# A helical minibinder for a Pseudoalteromonas cupin domain-containing protein

The target, a cupin domain-containing protein from Pseudoalteromonas: MNSVFDHSKKNILVLPQSLYTMTDVVPLLHTENTGIFYKSLRHDLVDVEFYTNTPCLVYIESGQETITTSENKTHELHAGSAVFLPQGLNVHSDYVRTTSSLKAYLTFFDEDVISEFLSTYKVNKSQPSKIVRATSLLKIQCDDLVKTYFDSIQKLHKRTCNTAPLLKVKLLELLYLLAIYDKAIYQTLVQSKHTTYPPKRNITRLLNNPNTLKLTIKI

The starting binder, 66 residues long: SEFSPEEIEYRKSIRINLIQSYFRKHFGIKKDYTEELEKMSLDELGELADALIQLAAYREWEREGR

Predicted starting complex, target first:
Amino acid sequence: MNSVFDHSKKNILVLPQSLYTMTDVVPLLHTENTGIFYKSLRHDLVDVEFYTNTPCLVYIESGQETITTSENKTHELHAGSAVFLPQGLNVHSDYVRTTSSLKAYLTFFDEDVISEFLSTYKVNKSQPSKIVRATSLLKIQCDDLVKTYFDSIQKLHKRTCNTAPLLKVKLLELLYLLAIYDKAIYQTLVQSKHTTYPPKRNITRLLNNPNTLKLTIKI
Amino acid sequence: SEFSPEEIEYRKSIRINLIQSYFRKHFGIKKDYTEELEKMSLDELGELADALIQLAAYREWEREGR
């Protein structure tokens, strides 16, 4: 029982950490806590609940996916588009297969990378129209630069080039690319921490999980 | 089988590293359990990692609920 589908039937998905245990997800460039992941889904996945433990960019390579926030706002994503999900976001995802399977990249940005971007990226001083409370997510339309970026990550993966310094460089590059497409990325990163309610429906399953009980007995 | 033996060992190493990171950072367990963890199957390691992830998240969400 190892796919995203199998996990979603039991648990809320805690991202990125839950991705490390899913067989239909490939960690392309990563540490034990964060990275760039490639998912390829072959089956419908309706009402999958997940929580962003770390800010995340979802880029759709093929297929389509619908994301619904806790405020009941629904966002449809198609190939070539991306969504930035702030830290602490509880969302629901729906994928219904049409002619193409869903293939997407999930990229997670740790605090060190975000802090470096915010300290180095020069924001034009023009009066912002206001600090508007960011929505729960930011949709970004991308082009071939982002596709080429992720193609290069696939090549690094094939050559087994996986180090934490390289990951940091690539994450920073991606933030600068996103800033080309949407100037709101800077303000969104400043406001990336959102608090939603803790998920309650996992408590009984978590407490009755055989591995949790086994760990408790041994420790 | 979707995975070669090499892919299985690679994915096991990722899961072992994740489990030991959770032991240290979330549960205060500093002992190295590599030998014990390497005896577990890929599926068993996945189930253990999932349990630790959920338990750590539950603890943090309870604290933040104040």

The binder's first helix initially lay along the target's Gln17 to His30 stretch. Its third helix covered a largely hydrophobic surface that included target Ile12, Val14, Tyr51, Ile203 and Leu215. All structures and binding effects described here were computed, and only experiments could confirm them. Each mutant was made from the best design so far, the incumbent, and compared with it.

## The binder's loops and the flank of helix 3

Tyr33→Lys weakened predicted binding, and the starting design stayed. The model could not place the mutant reliably. This binder loop tyrosine had made no lasting contact with the target, so the interface does not explain the loss.

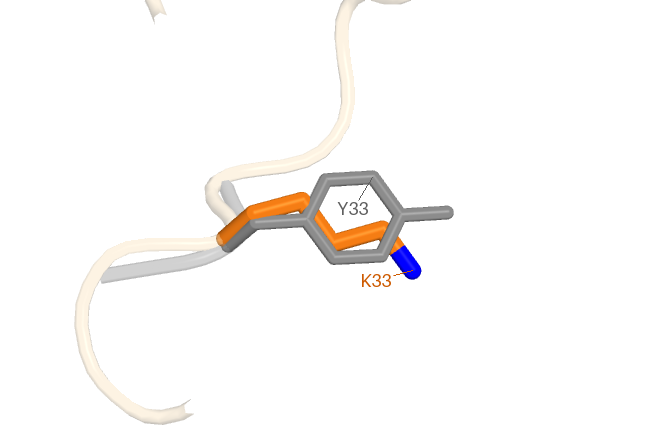
Tyr33→Lys laid onto the earlier pose, with the old side chain gray and the new one orange; target residues, blue in these close-ups, are too distant to appear. Throughout, dashed lines are the polar contacts of just the one model drawn; the text goes by what most predictions agree on, which may be fewer bonds.

Phe3→His, Arg11→Phe, Glu47→Leu and Asp50→Val together came out behind in the prediction. His3 added a hydrogen bond to target Thr23, but Phe11 could not reproduce arginine's bonds to the backbone of target Met22 and Val25. Val50 exchanged hydrogen bonds to target His7 and Thr21 for contact with Thr21 and Leu206, while Leu47 only grazed the surface. The pose shifted, and the lost polar contacts may have outweighed the gains.

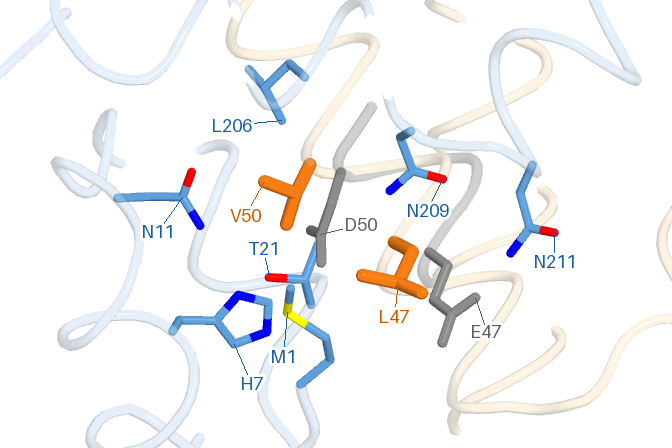
Asp50→Val and Glu47→Leu, with target His7, Thr21, Leu206, Asn209 and Asn211.

With Leu48→Lys, predicted binding was stronger, and the mutant became the incumbent. The leucine had rested against target Leu215, whereas the lysine lay along Ile217 and hydrogen-bonded to the backbone of Ile217 and Lys218. As the pose shifted, binder Phe27 and Leu52 also met Ile217. Lysine probably suited the target's C-terminal tail because it offers both a hydrocarbon stem and an amine for backbone carbonyls.

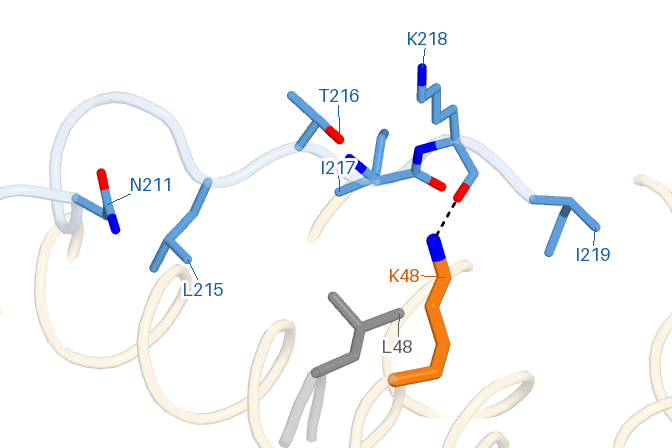
Leu48→Lys, with target Asn211 and Leu215 through Ile219.

## Helix 1 and the target surface around His30

Computed binding dropped sharply with Tyr10→Trp, which was set aside. The tyrosine had hydrogen-bonded to target His30 and the Pro27 backbone while touching His157. Tryptophan lay against Val26, Pro27 and His157 without those bonds. Binder Arg11 and Lys48 also lost backbone bonds, to target Met22 and Ile217 respectively, so the larger ring may have disturbed this particular pose.

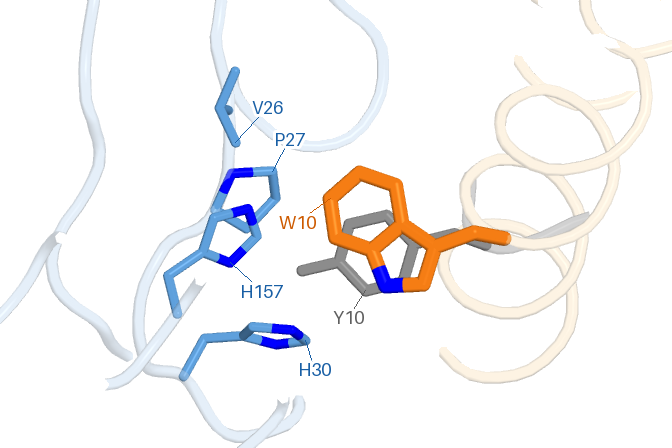
Tyr10→Trp, with target Val26, Pro27, His30 and His157.

Tyr10→Gln with Asp43→Leu was predicted to be harmless but no improvement, leaving the incumbent in place. Gln10 kept none of the tyrosine's contacts, and Leu43, replacing an aspartate that was no longer engaged, just brushed target Asn2. Unless the leucine compensated, the tyrosine's hydrogen bonds were dispensable, and their loss alone would not explain the tryptophan result.

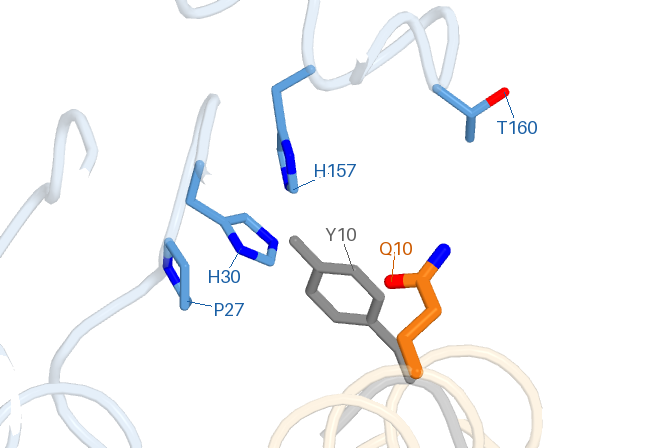
Tyr10→Gln, with target Pro27, His30, His157 and Thr160.

Arg15→Asp, Ser21→Arg, Tyr33→Thr and Glu64→Ala made a mutant far less likely to bind, by the model, and it had no dependable pose. In the incumbent, Arg15 bonded to the target's Thr21 backbone, Tyr33 had come to touch target Ile219, and Glu64 formed a salt bridge with target Arg201. Binder Ser21 only skirted target Glu32 and Asn33. A short, negative aspartate is a poor partner for backbone carbonyls, but no substitution was isolated.

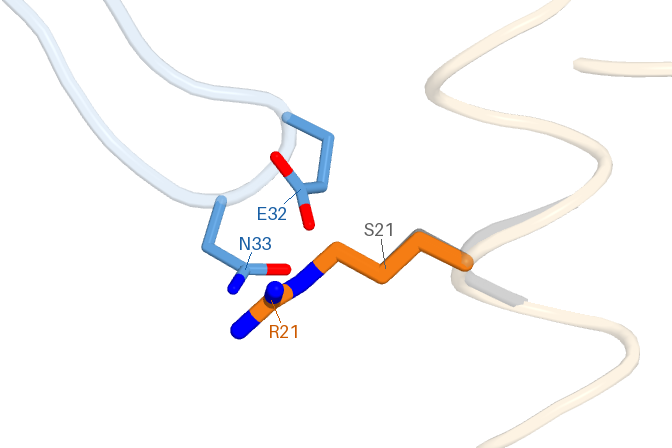
Ser21→Arg laid onto the earlier pose, with target Glu32 and Asn33.

Tyr10→Asn, Arg24→Ser, Phe27→Leu and Glu64→Asn also came out far behind in the prediction, with the placement uncertain. They removed the charges behind salt bridges from binder Arg24 to target Glu32 and from binder Glu64 to target Arg201. The rings that had met target His30 and Ile217 went too, and the damage may have been cumulative.

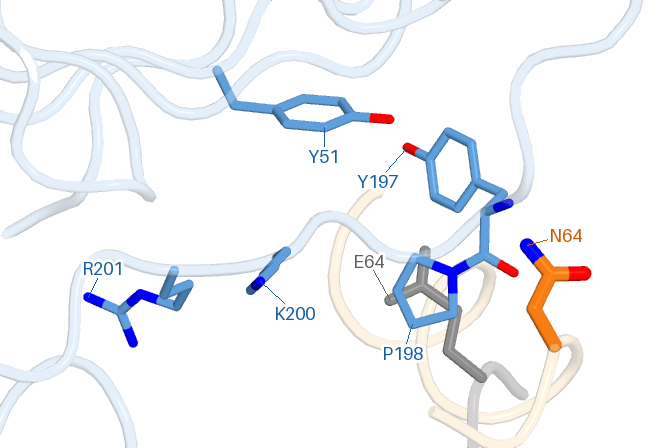
Glu64→Asn, with target Tyr51, Tyr197, Pro198, Lys200 and Arg201.

## Helix 3 and the target surface from His7 to Ile203

Arg66→Gln was predicted to be very harmful and was not kept. The binder's last residue had leaned on target Lys200, and the mutant found no trustworthy pose. That peripheral contact hardly explains so large an effect.

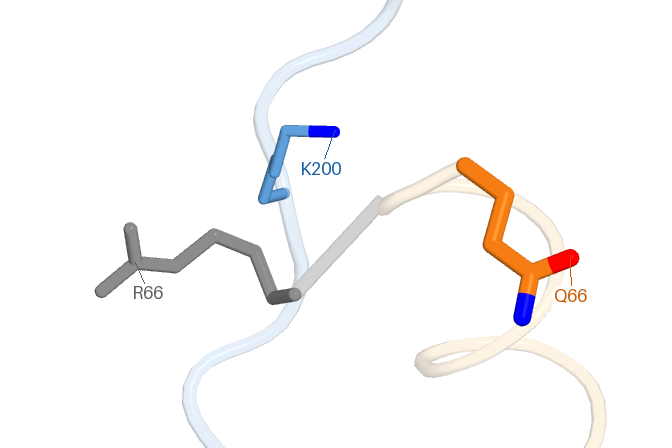
Arg66→Gln laid onto the earlier pose, with target Lys200.

Predicted binding was much weaker with Leu18→Phe, Ala57→Met, Trp61→Met and Glu64→Arg. Phe18 stayed on target Tyr20, Met57 reached target Tyr51, Asn53 and Pro199, and Met61 kept target Ile203 while trading Leu207 for Pro198. Arg64 gave up the salt bridge to target Arg201, and binder Tyr10 and Arg11 lost hydrogen bonds. Reversing the charge near target Lys200 and Arg201 was one plausible cause.

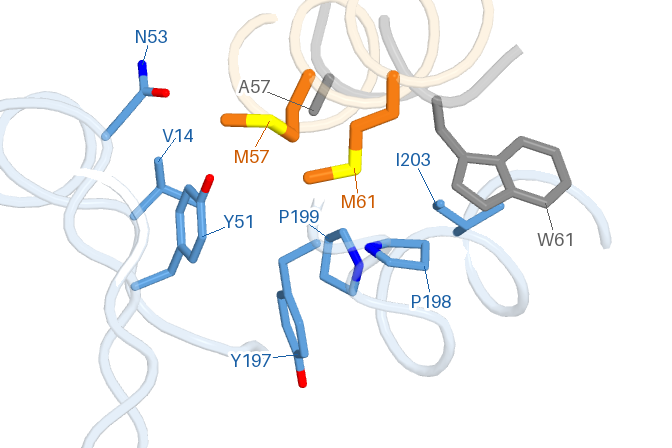
Trp61→Met and Ala57→Met, with target Val14, Tyr51, Asn53, Tyr197 through Pro199, and Ile203.

Asp50→Ser with Ala57→Phe raised computed binding, and both were carried forward. Ser50 kept the hydrogen bond to target His7 but released Thr21. Where alanine had scarcely reached the target, Phe57 settled against its Val14, Tyr51 and Pro199. Binder Ser21 and Lys25 also gained a hydrogen bond and a salt bridge, respectively, with target Glu32. Filling a hydrophobic hollow was an appealing explanation, although phenylalanine was never tested alone.

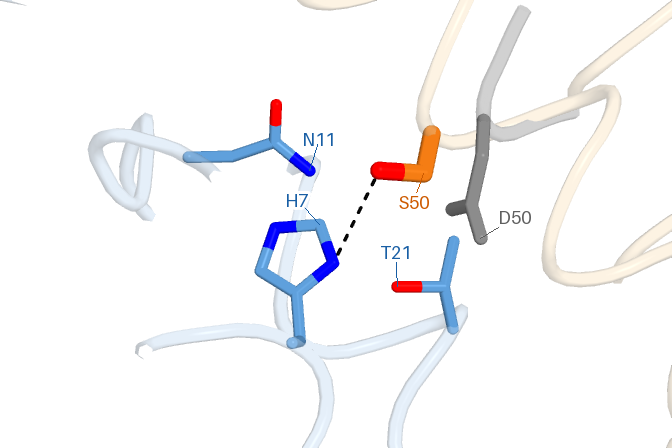
Asp50→Ser, with target His7, Asn11 and Thr21.

Gly46→Phe fell far behind this new incumbent in the prediction. The glycine had sat just within reach of target Asn2 and Thr21, and the ring pressed against His7 and Thr21. Binder Arg15 lost its bond to the target's Tyr20 backbone, and binder Ser21 its bond to target Glu32. The added bulk probably crowded a close approach.

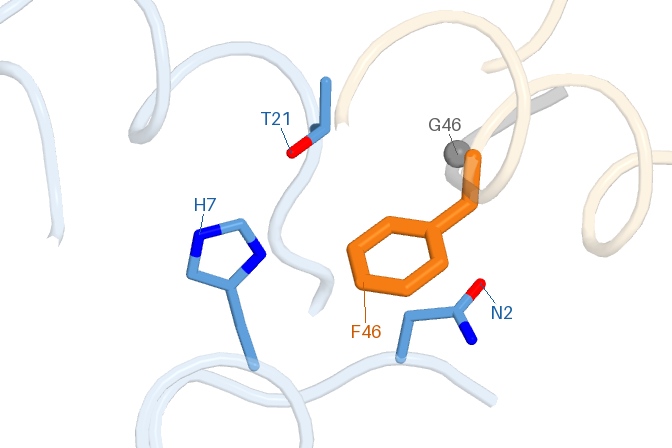
Gly46→Phe, with target Asn2, His7 and Thr21.

Tyr22→Glu with Tyr58→Asp sent computed binding steeply down. Glu22 retained little of the ring's contact with target Gln17, Asp58 lost target Ile12 and Ile203, and the pose moved. A short, charged side chain likely suited those isoleucines badly, though either substitution could have contributed.

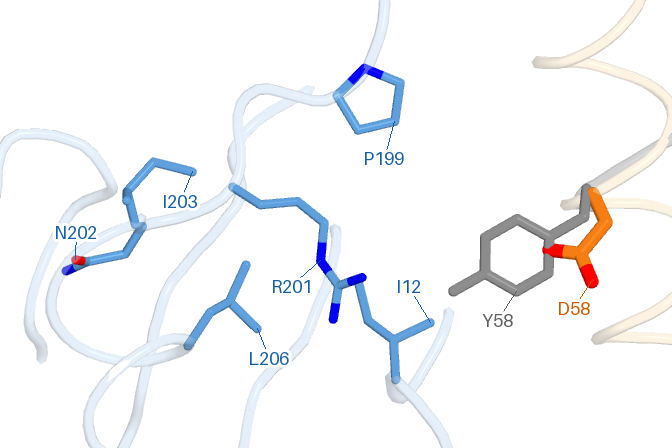
Tyr58→Asp, with target Ile12, Pro199, Arg201, Ile203 and Leu206.

The combination of Tyr10→Trp, Phe23→Leu, Trp61→Met and Arg66→Gln was predicted to be helpful and became the incumbent. Trp10 exchanged the bond to target His30 for contact with Pro27 and His157. Leu23 kept target Ile219 but left Ile217, and binder Lys48 gained contact with Ile219. Met61 only skimmed target Tyr51 and Tyr197, where tryptophan had rested on Tyr197 and Pro198. Position 66 was now free of steady contacts with either side chain.

These contacts do not clearly explain the gain. Trp10 and Gln66 had each been very harmful in the prediction when tried alone on an earlier incumbent, so their effects apparently depended on the rest of the binder.

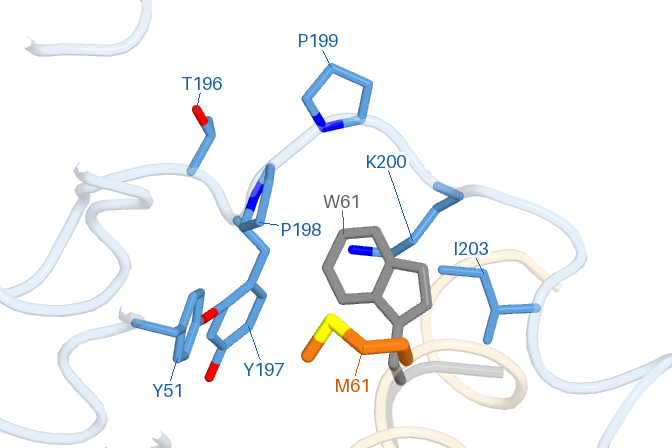
Trp61→Met, with target Tyr51, Thr196 through Lys200, and Ile203.

## The target's Tyr20 to Val25 backbone and the face of helix 3

By the model, Arg11→Tyr, Arg15→Lys, Gln54→Met and Glu62→Lys left the binder much less likely to bind, with no reliable placement. Arg11 had bonded to the target backbone at Val25, Arg15 at Tyr20 and Thr21, and Gln54 at Ile12, while Glu62 had no steady partner. Methionine lacks glutamine's amide, and neither tyrosine nor lysine matches arginine's spread of donors, so several anchors may have failed together.

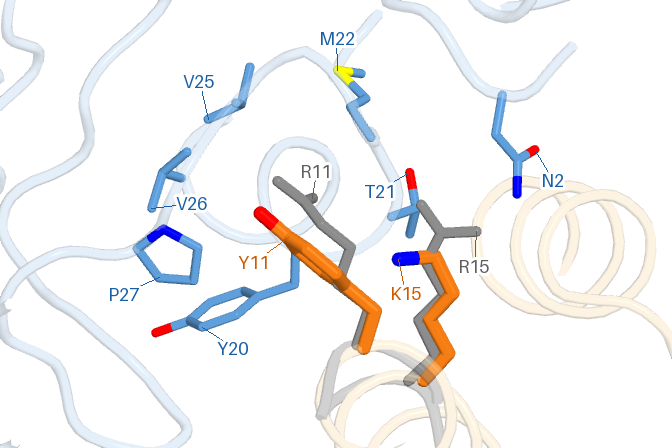
Arg15→Lys and Arg11→Tyr, with target Tyr20 through Met22 and Val25 through Pro27.

Arg15→Val alone made predicted binding far weaker. Valine could not bond to the backbone of target Tyr20 and Thr21 and made only glancing contact with Tyr20. The pose shifted, and binder Leu23, Phe27 and Tyr33 came away from the target's tail. The arginine seemed to hold the wider interface in register, consistent with the poor predictions for the mutants carrying aspartate or lysine here.

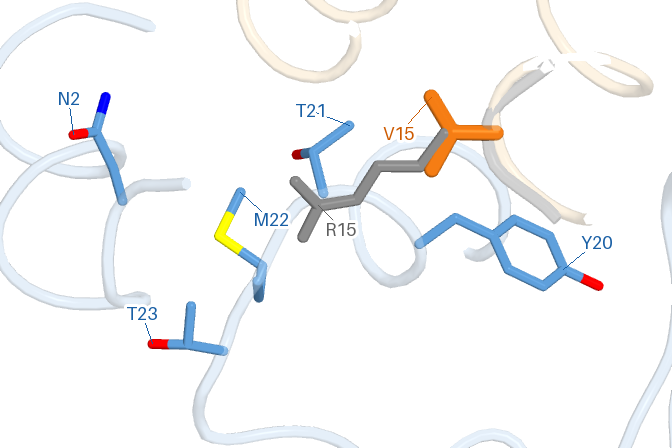
Arg15→Val, with target Asn2 and Tyr20 through Thr23.

Leu42→Ser with Tyr58→Met lowered computed binding and was not adopted. Position 42 had no steady target contact before or after. Met58 kept target Ile203 but swapped Ile12 and Leu207 for Pro199 and Leu206. The ring may have fitted this patch better, or serine may have destabilized the binder's own helix.

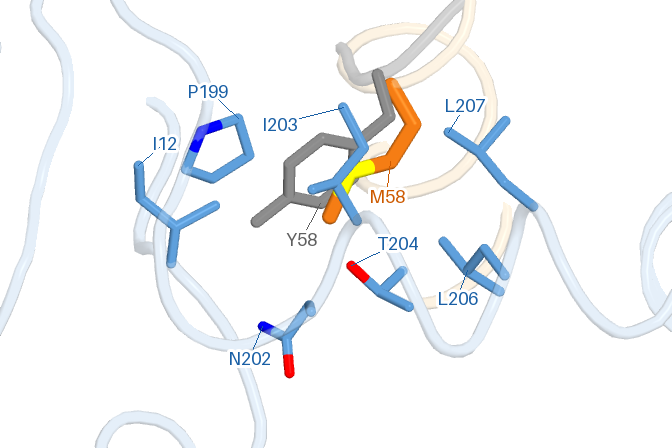
Tyr58→Met, with target Ile12, Pro199, Ile203, Leu206 and Leu207.

Ala49→Gly left predicted binding essentially unchanged, and the incumbent stood. Both residues only brushed target Thr21, so the methyl group apparently contributed little. Binder Trp10 picked up contact with target Val26 without evident benefit.

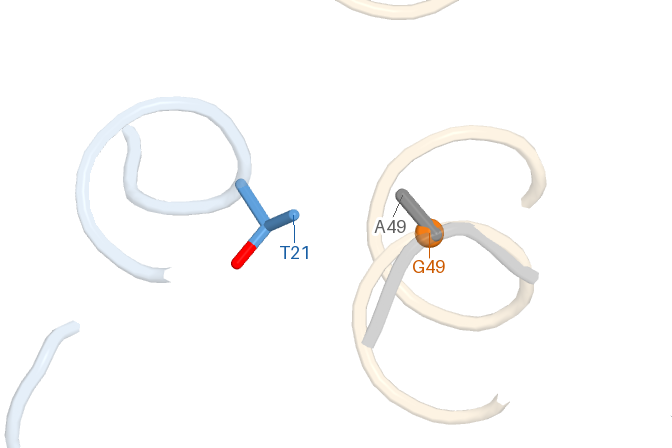
Ala49→Gly, with target Thr21.

## The interface as a whole

The best design carried Tyr10→Trp, Phe23→Leu, Leu48→Lys, Asp50→Ser, Ala57→Phe, Trp61→Met and Arg66→Gln. It came out far ahead of the start in the prediction, with a confidently modelled interface.

Its sequence: SEFSPEEIEWRKSIRINLIQSYLRKHFGIKKDYTEELEKMSLDELGEKASALIQLAFYREMEREGQ

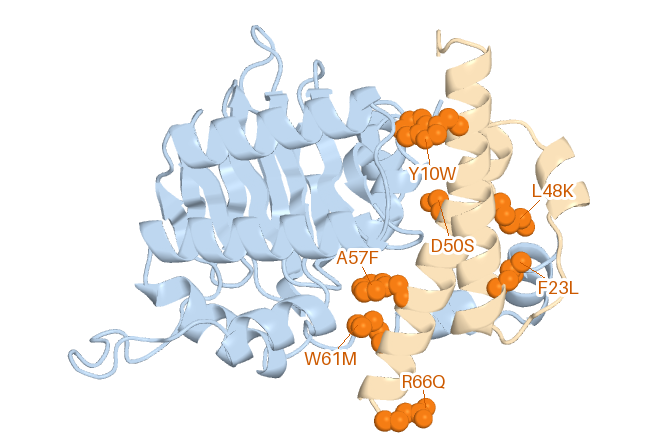
The whole final complex, with the target pale blue, the binder pale orange and the side chains that differ from the start shown as orange spheres.

The predictions favored long hydrogen-bond donors facing the target's exposed backbone. Single substitutions supported binder Arg15, against target Tyr20 and Thr21, and binder Lys48, against the target's tail. Binder Arg11 and Gln54 made similar bonds to target Val25 and Ile12, although they were only changed in groups.

They also favored hydrophobic cover, with aromatic rings at binder positions 57 and 58 over target Ile12, Val14, Tyr51, Ile203 and Leu207. Binder Leu23, Phe27, Tyr33 and Leu52 enclosed target Ile217 and Ile219, and Ile14, Leu18 and Tyr22 lined the target's Gln17, Tyr20 and His30. Binder Lys25 supplied a positive partner for target Glu32.

The predictions argued against bulk at binder position 46, replacing Arg15, lysine at 33 and, less directly, acidic residues at 22 and 58. Every mutant that replaced binder Glu64 also fell behind, though always alongside other substitutions. Preferences at positions 10 and 66 varied with the surrounding sequence and would need retesting in any new design.